Q: A loop glycine, with no side chain to shield its backbone, marks the binding site on this target, the Cys-tRNA(Pro)/Cys-tRNA(Cys) deacylase of a Bacillota bacterium.

The target's sequence is: MKKSSKTNAIRYLEKCSIPHEVIEYDMENEEDLSAQRVSEVSGIPIDMLYKTIVCRGDKTGVILACVPGNSEVDMRKLAKASGNKKVEAVPVKEILSLTGYIRGGVSPIGCKKDYPLYISDTISGKDKICISAGRKGCQIALAPDDLVAVRGAMVCSITKES

The starting minibinder's sequence is: SLAEIRRAIYRQNGRMRQILIRILDEEVRDEAIAEFPRAYREFREELRALAARGGRSAERLAEAALDALGSNYRSYVGEEEAERFRRSQ

Predicted structure:
């Protein structure tokens, strides 16, 4: 029973011996899946929460953008960083088939294909960040440098400015 | 040490991703395809040297980083180039 709660992301981190913490919280009856609400329910500081947006570029196909949960992806900056002329978010209904993850729970680790990962440079100087484990109500805390290394990710400026 | 391998990966990911982006540009694609296998081998040799002193965690991190970059290269090039890369390791 309890062993079925491990996700591809968690299994991959265990296989690679990457230090991490699995943080579970009750989101079962929650309709608001925003980073602010996740922070309130889980007790995770909002500035530790990073979300993963599945995007499609005209030259690359599918790519992943990992940004602060309370920020938005700047599609023009992402296009420049990824070598695309244009990038847009994929429709929610395509997420399961593209990633193997259910909507509202995309992890930057363990997708069914090795999509290129672009991570916001706001991770600079942080000891830990939290990413989705690949299911609702479950986060993984880990060192951002380990996420960069294990995914071969590019750290870049890809969030909207104020 | 493990810290050294993380720093090497961080530095090299940026470099290797820039080569991959050039593969998407028809004007410089052939040059980038020729450049990537050499850069990849150099990176692998650097990581092997560092991993020899870092233990199993360093080895696993190095393998994961190389697998990710190699997989992306193979997805950007044609089937013949992907196979040639695979044989050359």
């Amino acid at each position: 029973m309890k062993k079925s709660s491990k996700t591809n992301a968690i299994r991959y981190l265990e296989k690679c011996s990457i230090p991490h913490e699995v943080i579970e919280y009750d989101m079962e009856n929650e309709e608001d899946l925003s980073a602010q609400r996740v922070s309130e329910v889980s007790g995770i500081p909002i500035d530790m929460l990073y979300k993963t947006i599945v995007c499609r570029g005209d030259k690359t196909g599918v790519i992943l953008a990992c940004v602060p949960g309370n920020s938005e992806v700047d599609m023009r900056k992402l296009a420049k960083a990824s070598g695309n002329k244009k990038v847009e978010a994929v429709p929610v209904k395509e997420i399961l088939s593209l990633t193997g993850y259910i909507r509202g729970g995309v992890s930057p680790i363990g997708c069914k294909k090795d999509y290129p990962l672009y991570i916001s440079d706001t991770i600079s100087g942080k000891d830990k960040i939290c990413i989705s484990a690949g299911r609702k109500g479950c986060q993984i805390a880990l060192a951002p440098d380990d996420l960069v290394a294990v995914r071969g990710a590019m750290v870049c400026s890809i969030t909207k400015e104020s | 040490s493990l810290a050294e391998i993380r720093r090497a990966i961080y530095r090299q990911n940026g470099r290797m991703r820039q080569i991959l982006i050039r593969i998407l540009d028809e004007e410089v694609r052939d040059e980038a395809i020729a450049e990537f296998p050499r850069a990849y081998r150099e990176f692998r040799e650097e990581l092997r040297a560092l991993a020899a002193r870092g233990g199993r965690s360093a080895e696993r991190l190095a393998e994961a980083a190389l697998d990710a970059l190699g997989s992306n290269y193979r997805s950007y090039v044609g089937e013949e180039e992907a196979e040639r890369f695979r044989r050359s390791q």

How do they meet?

A: The binder's first and third helices lie against the region around that glycine, target Gly152. All structures and outcomes here are model predictions, so experiments might show something different. Each design mutates the current lead, initially the starting binder, and is compared with it.

Q: What happens with lysine in place of Leu24, on the first helix?

A: The modelled interface deteriorates. Leucine rests against target Lys59, whereas the mutant has no reliable placement. Repulsion between the lysines is a plausible cause.

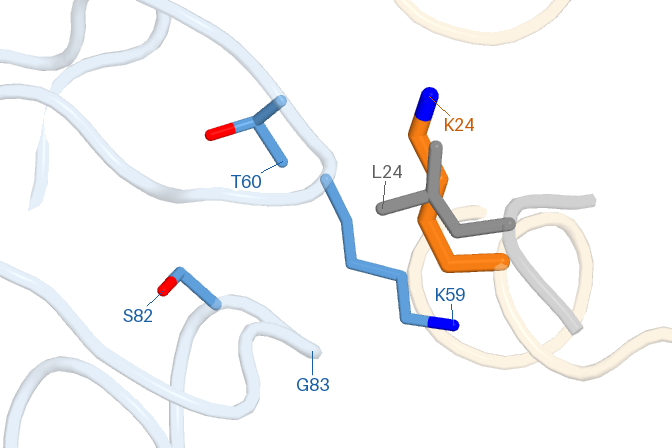
Lysine (orange) in place of Leu24 (gray), with target Lys59 and Gly83 (blue). The close-ups each come from a single predicted structure, whose polar contacts are dashed; the description keeps to bonds found in a majority of the models.

Q: And leucine in place of both Gln18 and Phe43, on the first and second helices?

A: The modelled interface improves greatly, making this the current lead. Gln18 only grazes target Met154, and neither leucine touches the target consistently, so the effect is probably indirect and cannot be assigned to either. Elsewhere some contacts go, while binder Ala65 meets target Ala149 and hydrogen bonds form from Leu24's backbone to target Lys59 and from Asn72 to target Gly152's backbone.

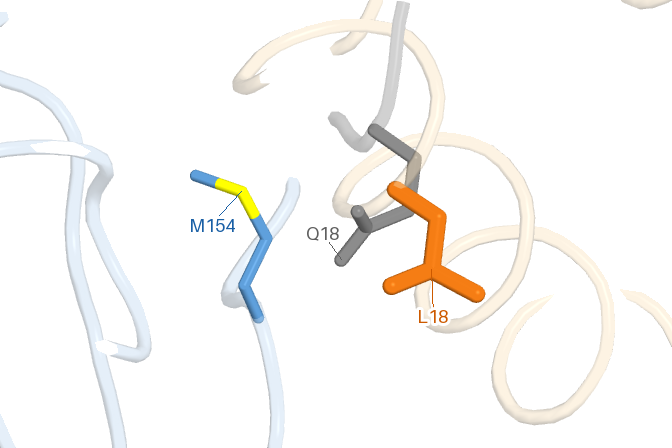
Leucine in place of Gln18, with target Met154.

Q: Proline in place of Arg17?

A: The modelled interface deteriorates. Both residues touch target Met154, but proline lacks a backbone NH and may distort the first helix. Binder Ala65 also leaves target Ala149.

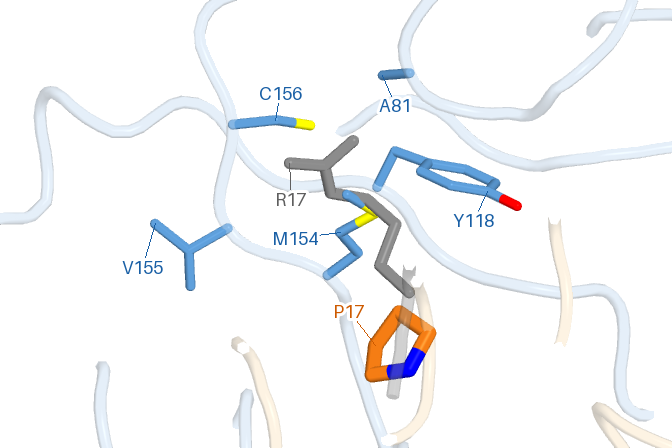
Proline in place of Arg17, with target Tyr118 and Met154.

Q: Methionine in place of Arg6, phenylalanine in place of Tyr10 and valine in place of Ile21?

A: Together they make the modelled interface deteriorate sharply, leaving the binder's position uncertain. In the lead, Arg6 forms a salt bridge with target Asp146, Tyr10 covers target Val155, and Ile21 meets target Ser82 and Gly83. Methionine cannot keep that bridge, but any of these mutations could contribute.

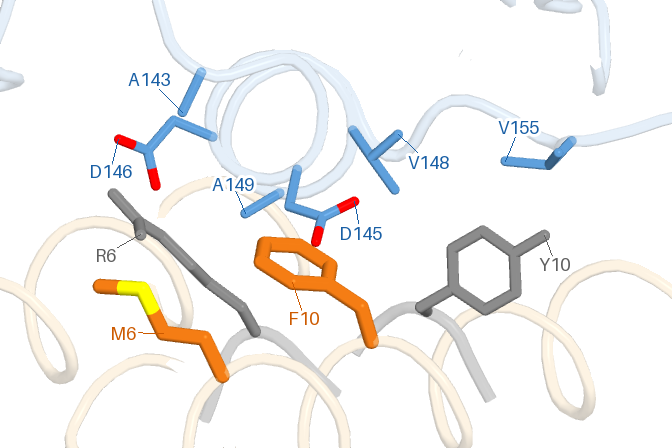
Methionine in place of Arg6 and phenylalanine in place of Tyr10, overlaid on the earlier pose, with target Asp146 and Val155.

Q: Isoleucine in place of Ala68, on the third helix?

A: There is a large deterioration in the modelled interface. Alanine sits against target Arg151, and isoleucine also reaches target Asp114. Binder Ala64 and Ala65 lose their contacts, suggesting that the extra bulk props the helix away.

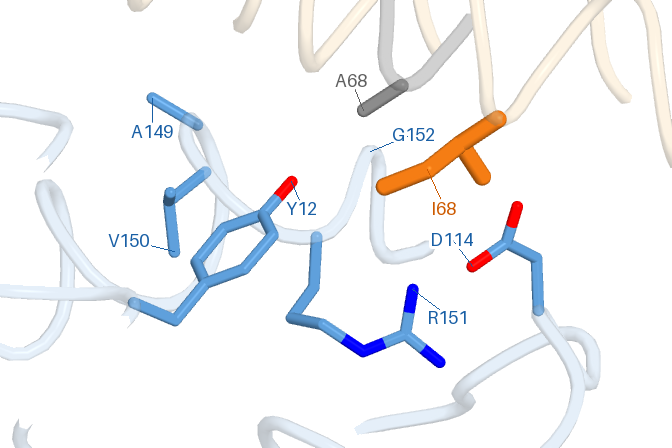
Isoleucine in place of Ala68, with target Asp114 and Arg151.

Q: Phenylalanine in place of Leu24?

A: The modelled interface deteriorates markedly. The ring keeps touching target Lys59 and adds target Thr60, but the backbone hydrogen bond to Lys59 and the contact with target Gly83 vanish. Being nonpolar seems insufficient here without leucine's shape.

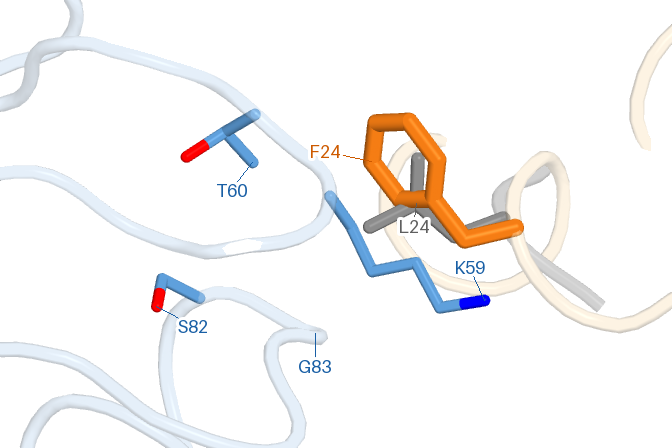
Phenylalanine in place of Leu24, with target Lys59, Thr60 and Gly83.

Q: Tyrosine in place of Ala68?

A: The modelled interface deteriorates. Like isoleucine, tyrosine extends beyond target Arg151 to Asp114, and binder Ala65 loses its contact, as does Asn72 its hydrogen bond. Crowding is again likely, though the contacts do not explain why the larger residue costs less.

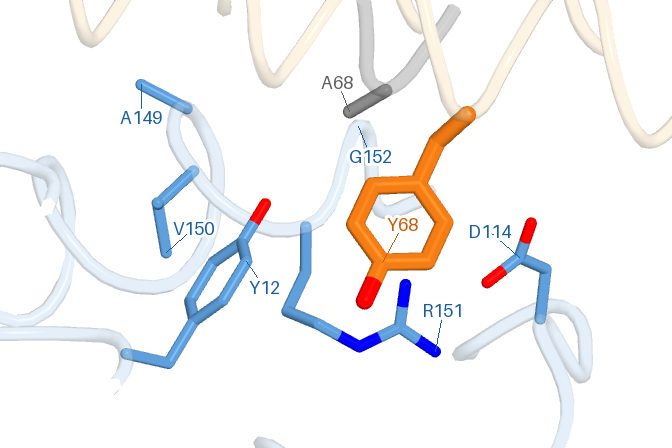
Tyrosine in place of Ala68, with target Asp114 and Arg151.

Q: Aspartate in place of Ser71, further along that helix?

A: The modelled interface deteriorates steeply. Serine hydrogen-bonds to target Asp114, while aspartate brings a negative charge beside it and probably repels it. Binder Tyr76 also loses its bond to target Ser82's backbone.

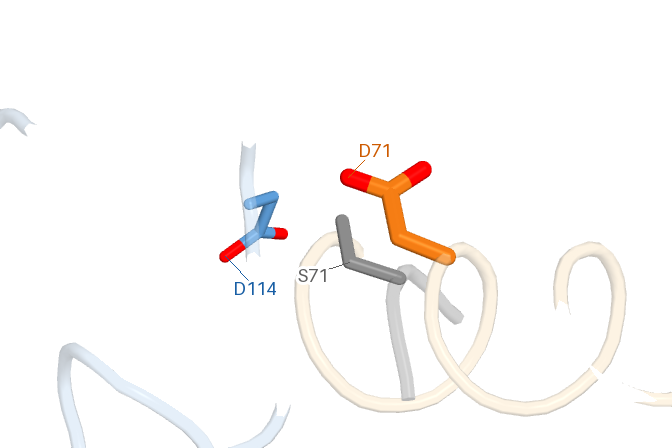
Aspartate in place of Ser71, with target Asp114.

Q: Phenylalanine in place of Asn13, on the first helix?

A: A severe deterioration of the modelled interface follows, with no dependable pose. Asparagine lies over target Gly152 and hydrogen-bonds to the backbone of target Val148 and Ala153. A phenyl ring cannot make those bonds, which probably anchor the helix.

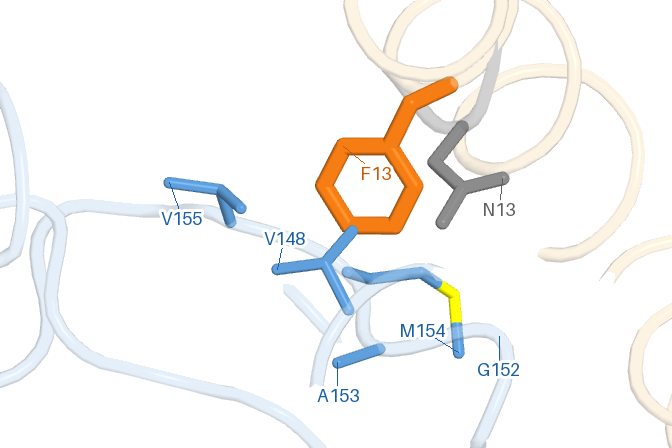
Phenylalanine in place of Asn13, overlaid on the earlier pose, with target Val148, Gly152 and Ala153.

Q: Lysine in place of Arg6, leucine in place of Asn13 and threonine in place of Tyr76?

A: The modelled interface deteriorates badly, and the binder's placement is unresolved. Lysine keeps the positive charge, but leucine lacks asparagine's amide, and threonine is probably too short for Tyr76's hydrogen bonds to target Ser82 and Tyr118. Their separate effects are unknown.

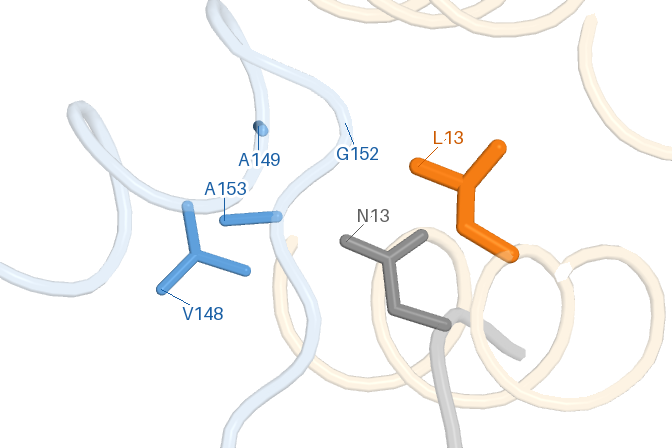
Leucine in place of Asn13, with target Val148, Gly152 and Ala153.

Q: Arginine in place of Leu2, histidine in place of Gln12 and glutamine in place of Asn72?

A: This combination makes the modelled interface deteriorate greatly. Arg2 gains a salt bridge to target Asp146, and position 12 still has no lasting contact. The longer Gln72 trades the bond to target Gly152's backbone for contact with target Pro116, a possible but unisolated cause.

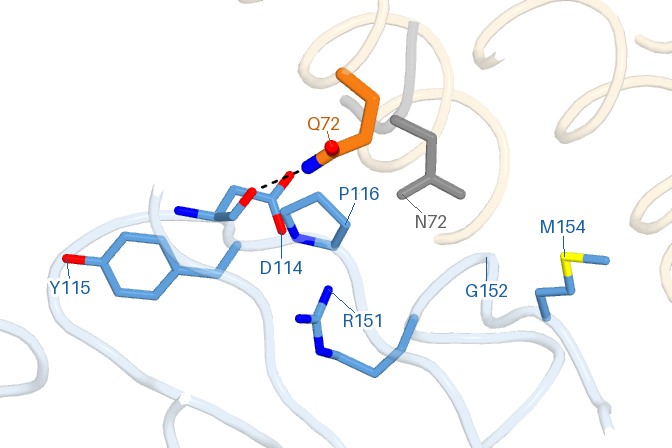
Glutamine in place of Asn72, with target Pro116 and Gly152.

Q: Leucine in place of Ala8, on the first helix?

A: The modelled interface improves, and this design becomes the current lead. Neither residue holds a target contact, and binder Ser71 and Ser75 actually loosen their hold on target Asp114. The contacts leave the gain unexplained.

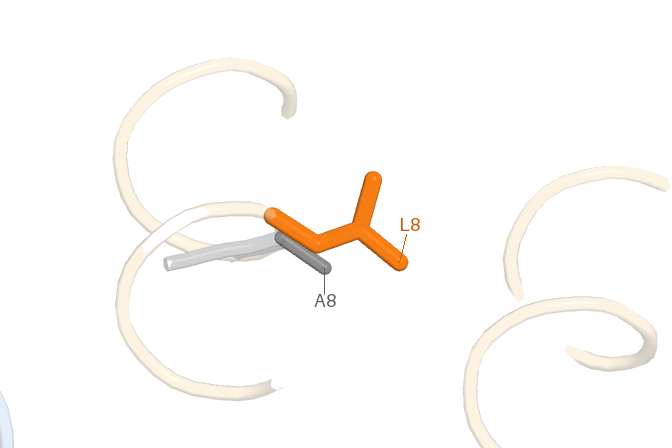
Leucine in place of Ala8, with no target residue near enough to draw.

Q: Tyrosine in place of Asn13, methionine in place of Ala68 and histidine in place of Ser75?

A: The modelled interface deteriorates considerably. Tyr13 still covers target Gly152 but lacks asparagine's hydrogen bonds, and Met68 reaches target Asp114 as binder Ala65 loses contact. His75 gains bonds to the backbone of target Thr60 and Val62. The losses echo earlier designs, though no mutation can be singled out.

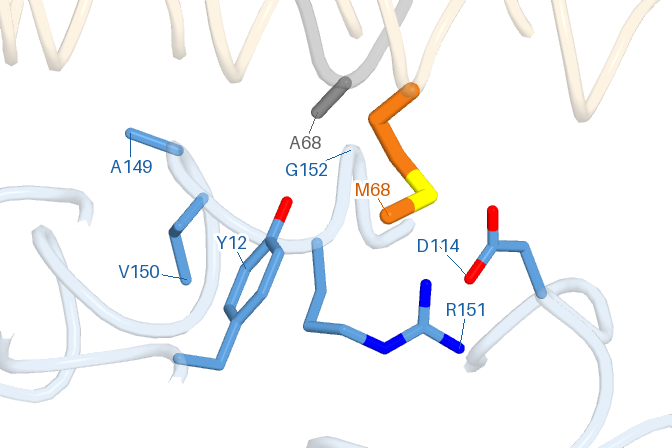
Methionine in place of Ala68, with target Asp114 and Arg151.

Q: Leucine in place of Arg60, on the third helix?

A: The modelled interface deteriorates strongly. Arginine hydrogen-bonds to target Ser17, whereas leucine leans on target Cys16. In this setting, the nonpolar contact apparently fails to make up for the bond.

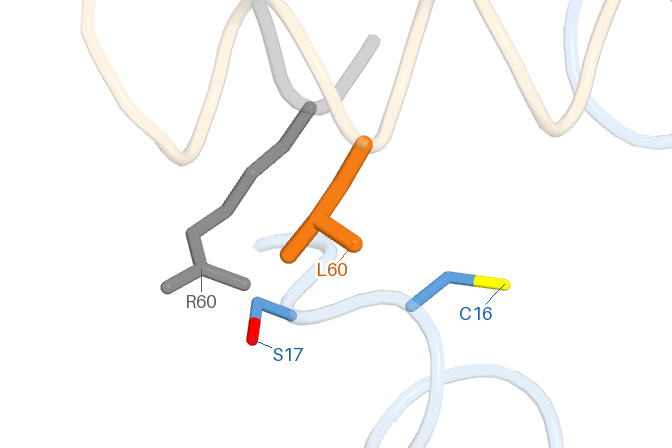
Leucine in place of Arg60, with target Cys16 and Ser17.

Q: Leucine in place of Arg60, with valine in place of both Ala62 and Ser75?

A: The modelled interface improves, giving a new current lead. Leu60 again swaps target Ser17 for Cys16, and position 62 stays out of steady contact. Ser75 only brushes target Asp114, but Val75 settles against target Pro116, a suitably nonpolar partner. Since Leu60 alone fares poorly, one or both valines appear to turn the result around.

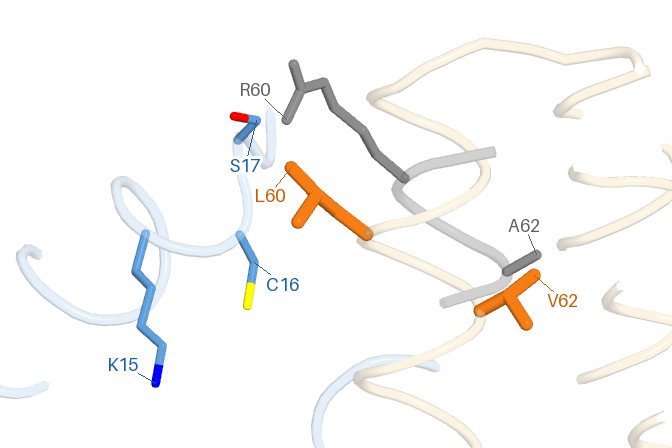
Leucine in place of Arg60 and valine in place of Ala62, with target Cys16 and Ser17.

Q: Alanine in place of Leu69 and leucine in place of Phe85, on the third and fourth helices?

A: The modelled interface is essentially unchanged, so the current lead stays. Neither position maintains a target contact before or after, which may explain the tolerance, though binder Arg17 newly touches target Tyr118.

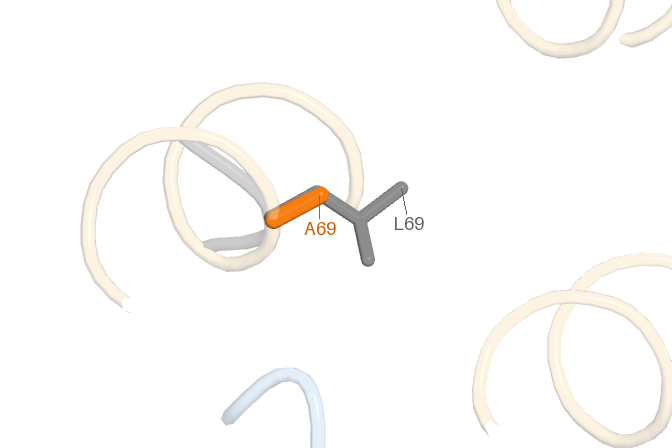
Alanine in place of Leu69, with no target residue near enough to draw.

Q: Histidine in place of Tyr76, on the third helix?

A: The modelled interface deteriorates. Tyrosine lies against target Thr60 and Ser82 and hydrogen-bonds to Ser82's backbone and target Tyr118. Histidine, probably too short for those bonds, merely skims target Thr60 and Pro116.

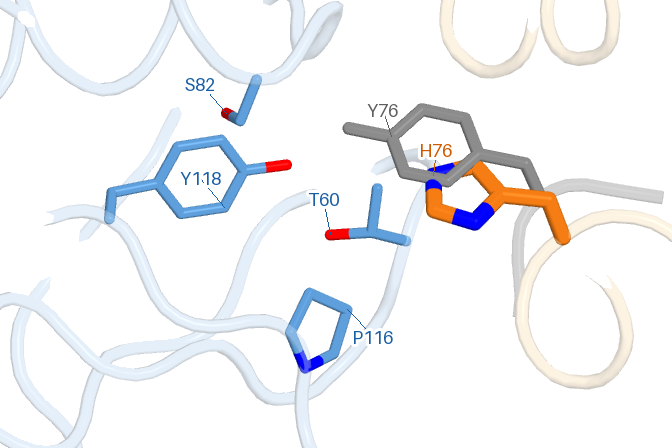
Histidine in place of Tyr76, with target Thr60, Ser82 and Tyr118.

Q: Alanine in place of Leu61 and glutamate in place of Ala68?

A: The modelled interface deteriorates sharply, and no trustworthy pose emerges. Shortening Leu61 may remove its contact with target Ala149, while glutamate may crowd target Arg151 despite their opposite charges. Either or both could be responsible.

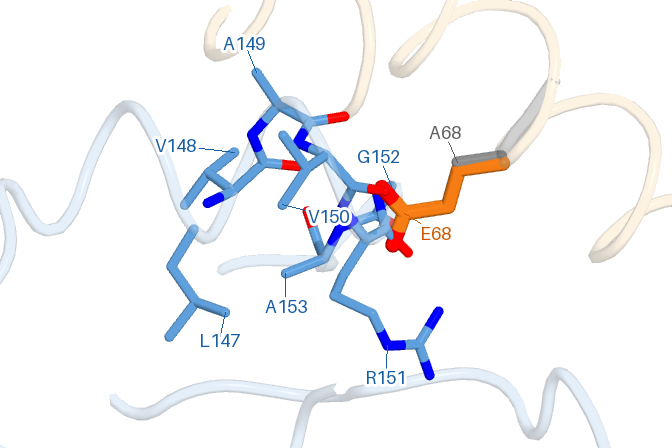
Glutamate in place of Ala68, overlaid on the earlier pose, with target Ala149 and Arg151.

Q: Which design is best overall?

A: The one carrying Leu8, Leu18, Leu43, Leu60, Val62 and Val75. Its modelled interface is confidently predicted and greatly improved over the start.

Its sequence is: SLAEIRRLIYRQNGRMRLILIRILDEEVRDEAIAEFPRAYRELREELRALAARGGRSAELLVEAALDALGSNYRVYVGEEEAERFRRSQ

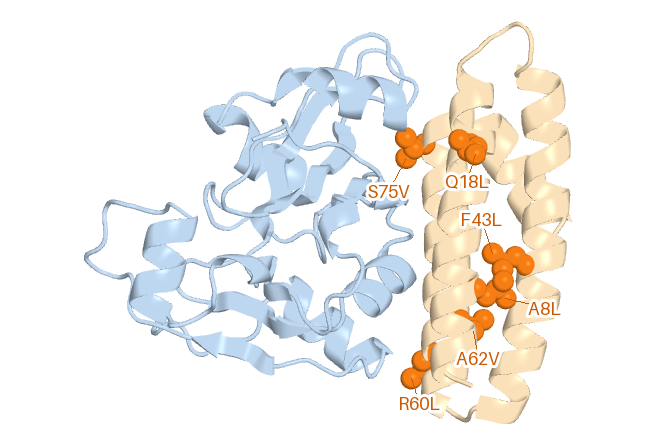
The final complex, with the target pale blue, the binder pale orange and mutated side chains as orange spheres.

Q: What does this target want from a binder?

A: The predictions favor hydrogen bonds to its exposed backbone: Asn13 to target Val148 and Ala153, Asn72 to target Gly152, and Tyr76 to target Ser82, with another to target Tyr118. They favor leucine at binder position 24 against target Lys59, and small alanine at 68 against target Arg151.

Arg6's salt bridge to target Asp146 and the packing of Tyr10, Ile21, Leu61 and Val75 also belong to the best interface, though none is varied alone. Leu60 is favored only alongside the two valines, and leucines away from the interface can help for unclear reasons.

In the binder, the predictions disfavor bulk at 68, a ring at 13 or 24, proline at 17, histidine at 76, and like charges facing target Lys59 or Asp114.